The target is an Sm domain-containing protein from Debaryomycetaceae.

Target sequence: MTGLSPESLISAQMHVTITDCRNFDGILTAIDPFGNLLLSETYEISKDKFDDSKVHQRKIGLVSIPRSTIKSIKVDKRTHERIFKS

Starting minibinder: DDDDDDDDEWIALLPFRDDPETRRKAASYFYKRIRRLRKLIKKSSPKEAKRLRRLLRAFLLMLENRKRGSPRVMIFDDEFEQ

Computed backbone of the complex, before any changes:
Amino acid sequence: MTGLSPESLISAQMHVTITDCRNFDGILTAIDPFGNLLLSETYEISKDKFDDSKVHQRKIGLVSIPRSTIKSIKVDKRTHERIFKS
Amino acid sequence: DDDDDDDDEWIALLPFRDDPETRRKAASYFYKRIRRLRKLIKKSSPKEAKRLRRLLRAFLLMLENRKRGSPRVMIFDDEFEQ
């Protein structure tokens, strides 16, 4: 139906933004039956509340992100081409 | 128009459709991954088995989180190895 297969996204580096504006950068390890993401080697990236030019980065490791909280998922162009060209 | 080709570093993905067929396919793959993890744990060295159990636990907790109501971002890995 769609061309997008969950398996093809596995191992892709992803940048995920959630509804409270936190950003997670990690490797997609699994997608559960409800569309929730499991990222490994994940860093939480947040902007300083008072200085937009500053970011805070914290390694958090293995994290799940509920589908309902996701604002956007981004992959790099190379990964996008790999997924949609095969 | 090269901007439509999106040579920029990051390209947004559309979310999956939430229909019964897609959910069934996703569930099949997810539970298959769990079965594979259990098999690998049995065959792995103690150090590797410990890593795989953390991953397995995350898979299982994701399922329980949905059953209990509103899901949240959950951090599973100590990452510190201890």
């Amino acid at each position: 139906m769609t061309g997008l297969s969950p398996e093809s996204l596995i191992s892709a580096q992803m940048h995920v933004t959630i509804t409270d504006c936190r950003n997670f950068d990690g490797i997609l390890t699994a997608i559960d039956p409800f569309g929730n993401l499991l990222l490994s080697e994940t860093y939480e990236i947040s902007k300083d509340k008072f200085d937009d030019s500053k970011v805070h980065q914290r390694k958090i490791g293995l994290v799940s992100i509920p589908r309902s909280t996701i604002k956007s998922i981004k992959v790099d162009k190379r990964t996008h081409e790999r997924i949609f060209k095969s | 128009d090269d901007d439509d080709d999106d040579d920029d570093e990051w390209i947004a993905l559309l979310p999956f459709r939430d229909d019964p067929e897609t959910r069934r396919k996703a569930a099949s793959y997810f539970y298959k991954r769990i079965r594979r993890l259990r098999k690998l744990i049995k065959k792995s060295s103690p150090k590797e088995a410990k890593r795989l159990r953390r991953l397995l636990r995350a898979f299982l907790l994701m399922l329980e989180n949905r059953k209990r109501g509103s899901p949240r971002v959950m951090i599973f890995d100590d990452e510190f190895e201890q």

All structures and binding effects here are computed, not measured.

## Round 1: Positions 16 and 23

What does p.Phe16Pro/p.Arg23Val do to the starting binder, our first reference?

Result: Predicted affinity falls, so neither mutation is kept. The binder's loop residue Phe16 rests against target Leu4 and Ile31 and makes a backbone hydrogen bond to Arg67. Proline keeps none of this, which probably outweighs Val23's new contact with target Phe34.

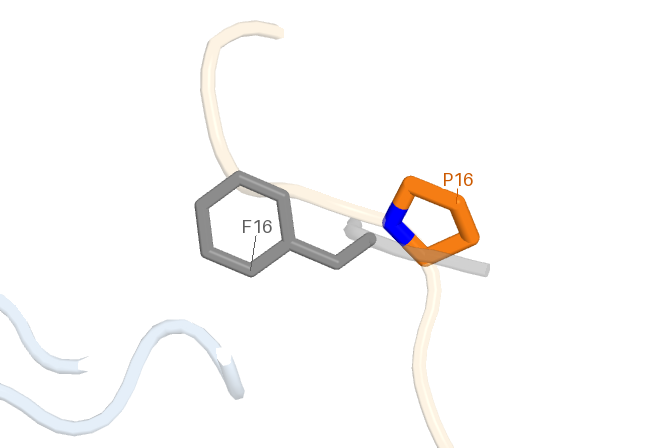
p.Phe16Pro, old binder overlaid on the new pose, with the old side chain gray and the new orange; target residues, elsewhere blue, are too distant to appear. Only one of the repeated predictions is pictured each time, with dashes for its possible hydrogen bonds; only those that persist from model to model count as bonds in the text.

## Round 2: Helices 3 and 4

How does p.Arg33Ile/p.Leu55Ala/p.Phe59Ile fare?

Result: The calculation strongly disfavors it and cannot place the binder reliably. In the reference, Arg33 hydrogen-bonds to target Thr29's backbone, while Leu55 and Phe59 cover target Thr29, Ala30, Leu38 and Leu62. Smaller side chains may leave this patch underfilled.

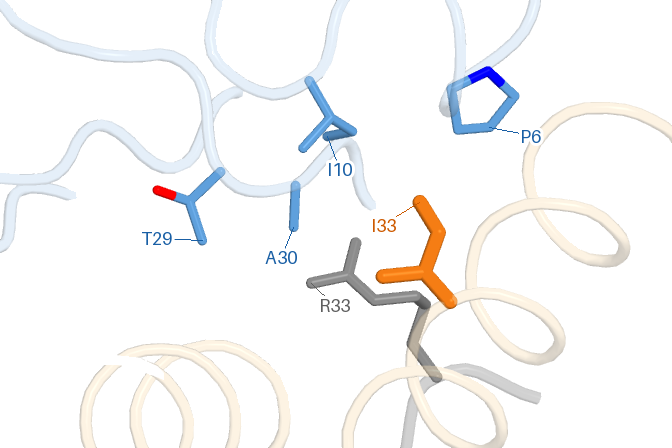
p.Arg33Ile near target Thr29 and Ala30.

## Round 3: Positions 18, 23 and 29

What follows from p.Asp18Pro/p.Arg23Val/p.Tyr29Trp?

Result: Predicted affinity is essentially unchanged, and the reference stays. Trp29 keeps tyrosine's contact with target Glu7 and adds Ile10 and Ala30, but losses elsewhere, including binder Arg33's hydrogen bond, may cancel the gain.

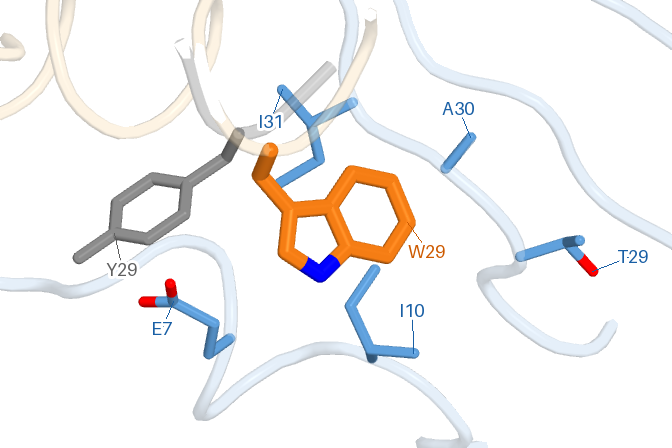
p.Tyr29Trp near target Glu7, Ile10 and Ala30.

## Round 4: Position 27

What does p.Ala27Pro do in helix 3?

Result: Predicted affinity falls. Ala27 sits against target Pro33, whereas the variant has no dependable placement. Proline lacks a backbone amide hydrogen and may distort this helix.

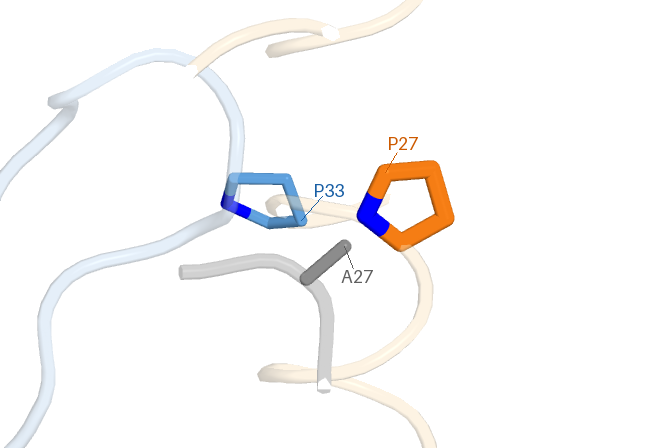
p.Ala27Pro overlaid on the earlier pose, beside target Pro33.

## Round 5: Positions 23 and 73

Do the rings of p.Arg23Tyr/p.Val73His make a difference?

Result: Predicted affinity holds about level, so the reference stands. Tyr23 reaches target Phe34, and His73 adds target Phe24, Ile65 and Thr69 to valine's Pro66 contact. Binder Ala58 loses target Leu62, and the extra packing brings no clear benefit.

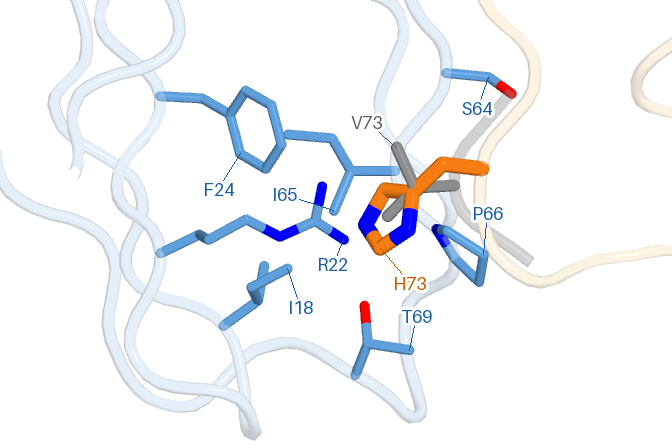
p.Val73His near target Phe24, Ile65, Pro66 and Thr69.

## Round 6: Positions 8, 29 and 75

How does p.Asp8Ser/p.Tyr29Trp/p.Ile75Glu compare?

Result: Predicted affinity rises, making this the reference. In strand 2, Glu75 retains isoleucine's contact with target Ile60 and adds a salt bridge to Arg58, plausibly outweighing repulsion from nearby target Glu44. The binder shifts, position 29 trades target Glu7 for Ile31, Asp32 and Pro33, and Ser8 has no lasting contact. No single mutation can take the credit.

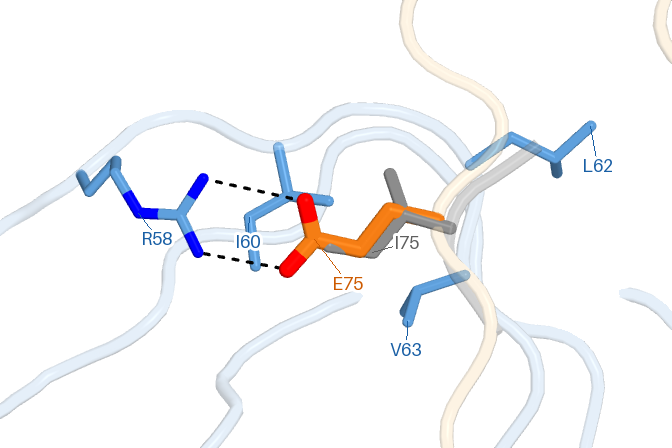
p.Ile75Glu near target Arg58 and Ile60.

## Round 7: Positions 25, 54 and 77

What happens with p.Lys25Pro/p.Arg54Asn/p.Asp77Ile?

Result: Predicted affinity falls sharply, and no trustworthy pose emerges. The original residues only graze the target, Lys25 at target Pro33 and the others along target Ile60 to Leu62, so contacts do not explain the drop.

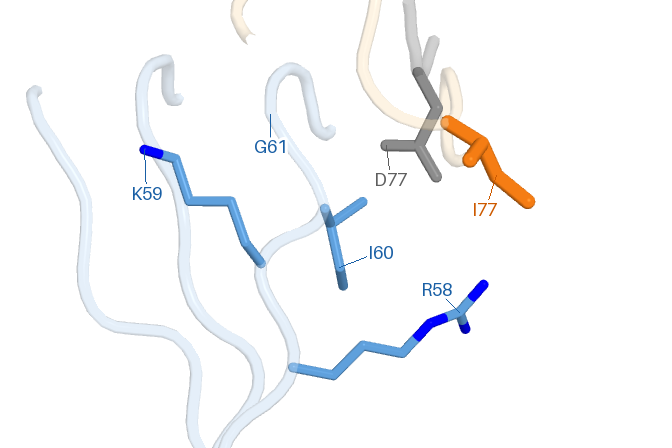
p.Asp77Ile near target Arg58 through Gly61.

## Round 8: Position 55

How does a charge in helix 4, p.Leu55Glu, play out?

Result: The calculation disfavors it. Leu55 lightly touches target Thr29, Leu38 and Leu62; glutamate settles against only Thr29 as the binder shifts. A carboxylate is probably costly beside those hydrophobic leucines.

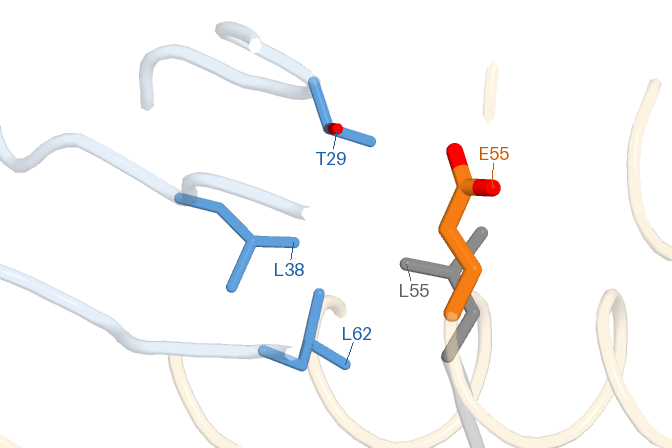
p.Leu55Glu near target Thr29, Leu38 and Leu62.

## Round 9: Positions 18, 22 and 73

What comes of p.Asp18Pro/p.Thr22Lys/p.Val73Leu?

Result: The calculation favors it, and it becomes the reference. In a shifted pose, Pro18 keeps target Phe34 and adds Arg67, Lys22 gives up target Phe34 but forms a salt bridge with Glu7, and Leu73 keeps target Phe24 while exchanging Pro66 for Val63. Charge pairing and a stiffer loop may both contribute.

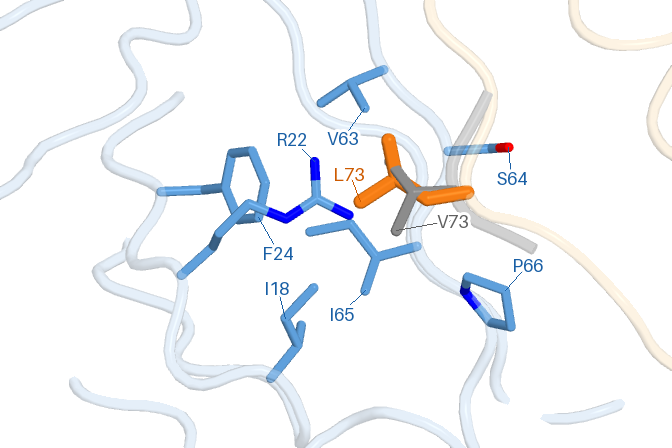
p.Val73Leu near target Phe24, Val63 and Pro66.

## Round 10: Positions 9 and 30

What is the effect of p.Glu9Asp/p.Phe30Met?

Result: Predicted affinity falls steeply, leaving the binder's position uncertain. In the reference, Glu9 pairs backbones with target Lys77, and Phe30 lies against target Asp32 and Pro33. Either shortening the acid or removing the ring could be responsible.

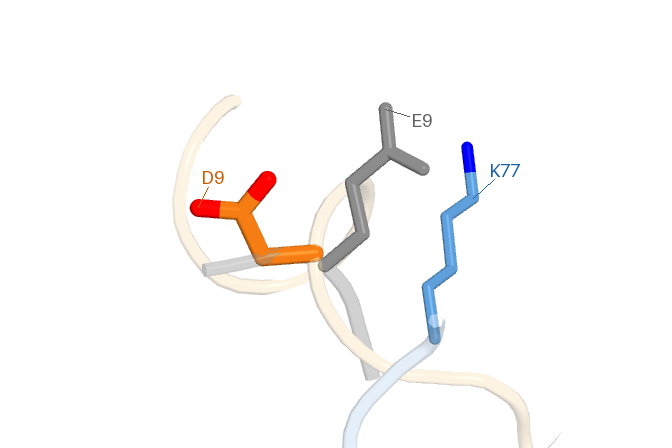
p.Glu9Asp beside target Lys77.

## Round 11: Position 13

What does p.Leu13Tyr do in strand 1?

Result: Predicted affinity rises, and Tyr13 joins the reference. It preserves the backbone hydrogen bond to target Ile73 and the packing against Ile73 and Val75, swaps target Phe84 for Leu9, and hydrogen-bonds to target His80. A ring with a hydroxyl tip seems to suit this hydrophobic site with a polar edge.

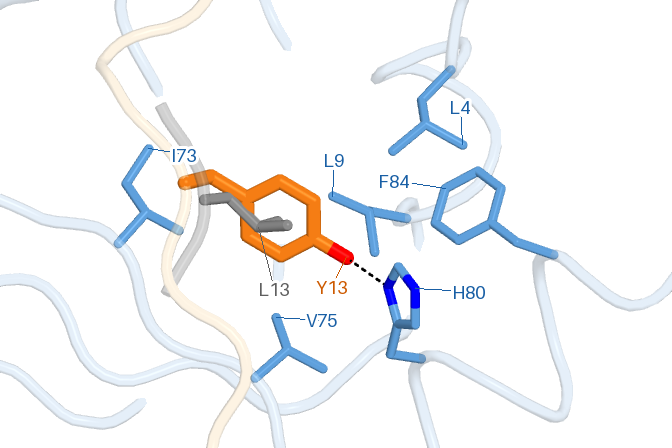
p.Leu13Tyr near target Leu9, Ile73, Val75 and His80.

## Round 12: Positions 13, 66 and 71

Where does p.Tyr13Ile/p.Arg66Ala/p.Pro71Asp lead?

Result: It is strongly disfavored by the calculation. Ile13 maintains the strand pairing but loses target Leu9 and the His80 hydrogen bond, a plausible cost. Ala66 still meets target Phe34 and Asp71 rests on target Pro66, though either could also contribute.

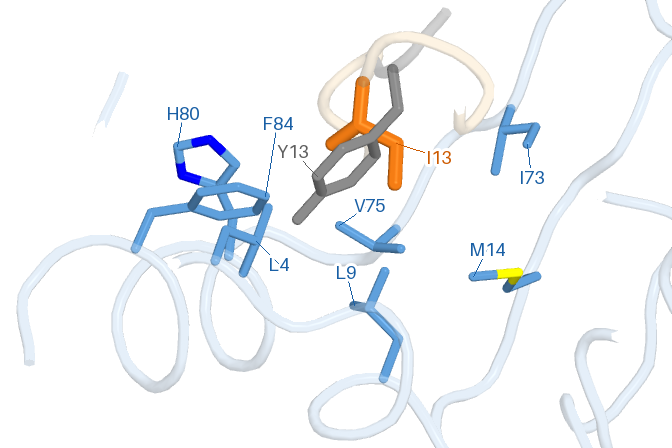
p.Tyr13Ile near target Leu9, Ile73, His80 and Phe84.

## Round 13: Positions 12, 72 and 77

Does p.Ala12Gly/p.Arg72Tyr/p.Asp77Ile change anything?

Result: Predicted affinity falls. Positions 12 and 72 only skim the target before and after. Ile77 lacks aspartate's contact with target Gly61, and binder Phe76 loses target Leu38, but these differences offer no firm explanation.

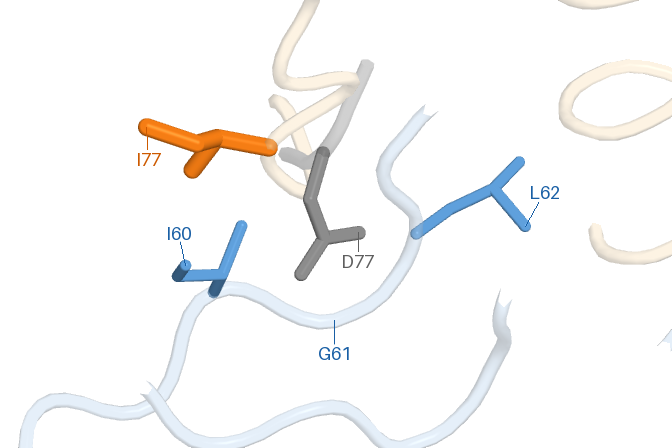
p.Asp77Ile near target Ile60, Gly61 and Leu62.

## Round 14: Positions 11, 16 and 80

What about p.Ile11Gln/p.Phe16Ala/p.Phe80Leu?

Result: A large fall in predicted affinity follows. Gln11 loses the backbone bond to target Val75 and the packing against Lys77 and His80. Ala16 vacates a hydrophobic patch of target Pro6, Leu9, Ile31, Leu37 and Ile73. Position 80 of the binder makes no lasting contact either way, so the other mutations are likelier causes.

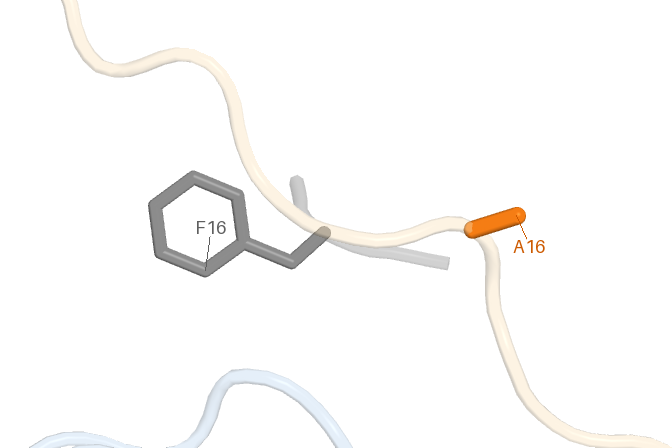
p.Phe16Ala, old binder overlaid on the new pose, with no target residue near enough to draw.

## Round 15: Positions 13, 18 and 73

What if p.Tyr13Leu/p.Pro18Asp/p.Leu73Val restores the starting residues?

Result: The calculation heavily disfavors this. The binder moves, Leu13 meets target Leu4 instead of pairing with Ile73, Asp18 merely brushes target Phe34, and Val73 trades target Val63 for Pro66. Binder Glu9 also loses its backbone bond, suggesting that strand 1 has slipped.

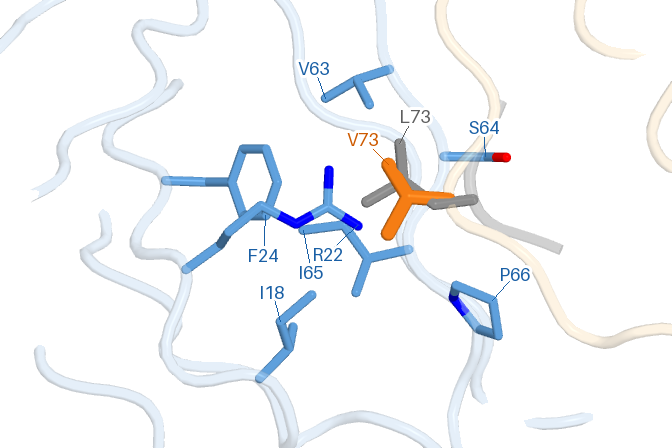
p.Leu73Val near target Phe24, Val63 and Pro66.

## Round 16: Positions 9, 26 and 72

How does p.Glu9Asp/p.Ala26Met/p.Arg72Lys turn out?

Result: Predicted affinity falls a long way. Asp9 keeps the backbone bond to target Lys77 but loses glutamate's packing and salt bridge, perhaps for lack of reach. Bulkier Met26 retains target Pro33 but loses Phe34, while position 72 stays peripheral.

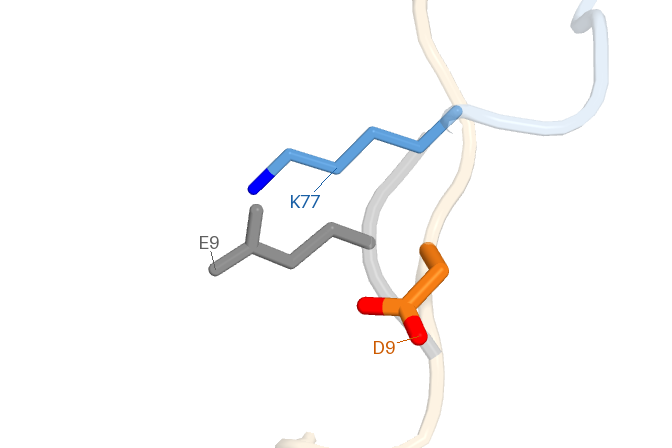
p.Glu9Asp next to target Lys77.

## Round 17: Positions 23 and 77

What does p.Arg23Val/p.Asp77Pro bring?

Result: Predicted affinity rises, and both mutations enter the reference. Contacts do not explain why: Val23 covers target Pro33 and Phe34 as arginine does, Pro77 loses target Gly61, and binder Phe76 loses target Leu38 and Val63. Proline might usefully stiffen its loop.

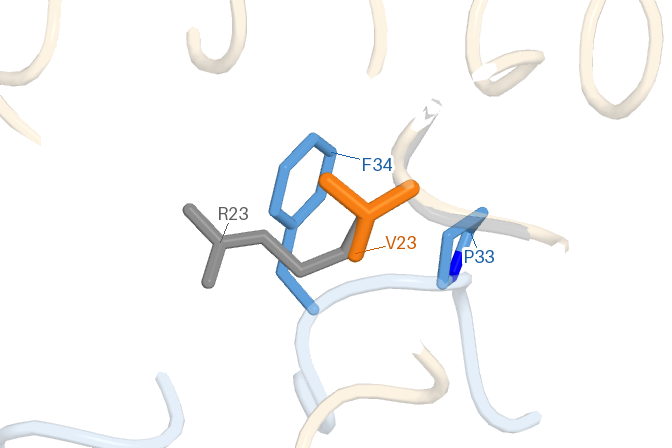
p.Arg23Val near target Pro33 and Phe34.

## Round 18: Positions 9, 16 and 71

How does p.Glu9Gly/p.Phe16Pro/p.Pro71Asp perform?

Result: The combination is disfavored by the calculation. Gly9 and Pro16 keep their backbone bonds, and Asp71 adds a hydrogen bond to target Ser68. However, Pro16 loses target Leu9 and Ile73 while gaining Gly35, again suggesting that proline cannot replace phenylalanine's ring.

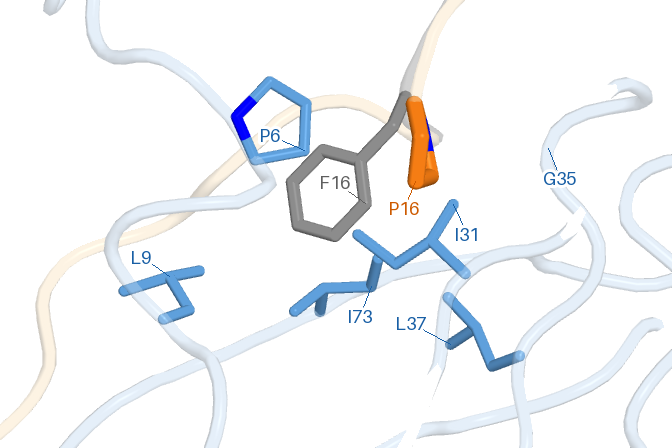
p.Phe16Pro near target Pro6, Leu9, Ile31, Leu37 and Ile73.

## Round 19: Positions 23, 26 and 66

What results from p.Val23Leu/p.Ala26Phe/p.Arg66Leu?

Result: Predicted affinity falls sharply, with no reliable bound arrangement. In the reference, Val23 and Ala26 contact target Pro33 and Phe34, and Arg66 meets that same phenylalanine. Larger residues at 23 and 26 may crowd this target loop.

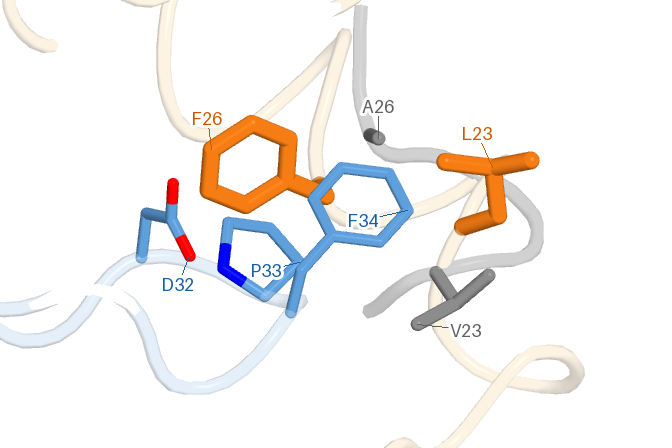
p.Ala26Phe and p.Val23Leu overlaid on the earlier pose, near target Asp32, Pro33 and Phe34.

## What the predictions favor

The best design comes from round 17 and carries p.Asp8Ser/p.Leu13Tyr/p.Asp18Pro/p.Thr22Lys/p.Arg23Val/p.Tyr29Trp/p.Val73Leu/p.Ile75Glu/p.Asp77Pro. Its predicted affinity is far above the starting binder's, and its interface is modelled with confidence.

Final sequence: DDDDDDDSEWIAYLPFRPDPEKVRKAASWFYKRIRRLRKLIKKSSPKEAKRLRRLLRAFLLMLENRKRGSPRLMEFPDEFEQ

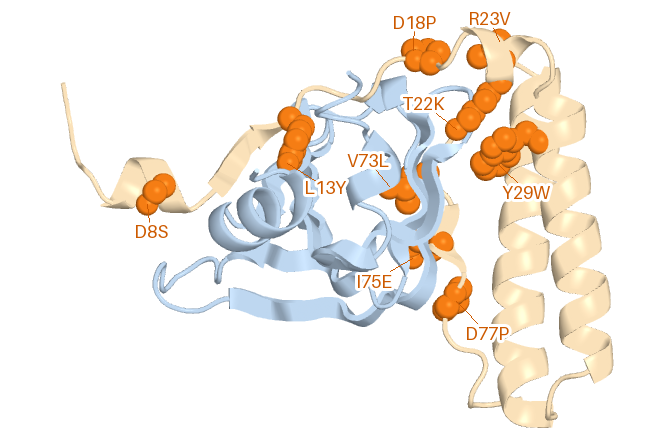
The final complex, target pale blue and binder pale orange, with side chains that differ from the start as orange spheres.

The predictions favor backbone pairing of binder positions 9, 11 and 13 with target Lys77, Val75 and Ile73, and of binder 74 and 76 with target Ser64 and Leu62. Binder Tyr13, reaching target His80, is the only gain isolated to one mutation. Hydrophobic coverage also appears important: binder Phe16 against target Leu9 and Ile73, and binder Leu55 and Phe59 over target Leu38.

Around target Pro33 and Phe34, the favored binder combines compact Pro18, Val23 and Ala26 with aromatic Trp29 and Phe30. It also places Glu9, Lys22 and Glu75 opposite the target's complementary Lys77, Glu7 and Arg58, though all these preferences come from combined mutations.

The predictions argue against proline at binder position 27 and glutamate at 55. With less certainty, they also disfavor removing the ring at 16, shortening Glu9, adding bulk at 26 and placing isoleucine at 77.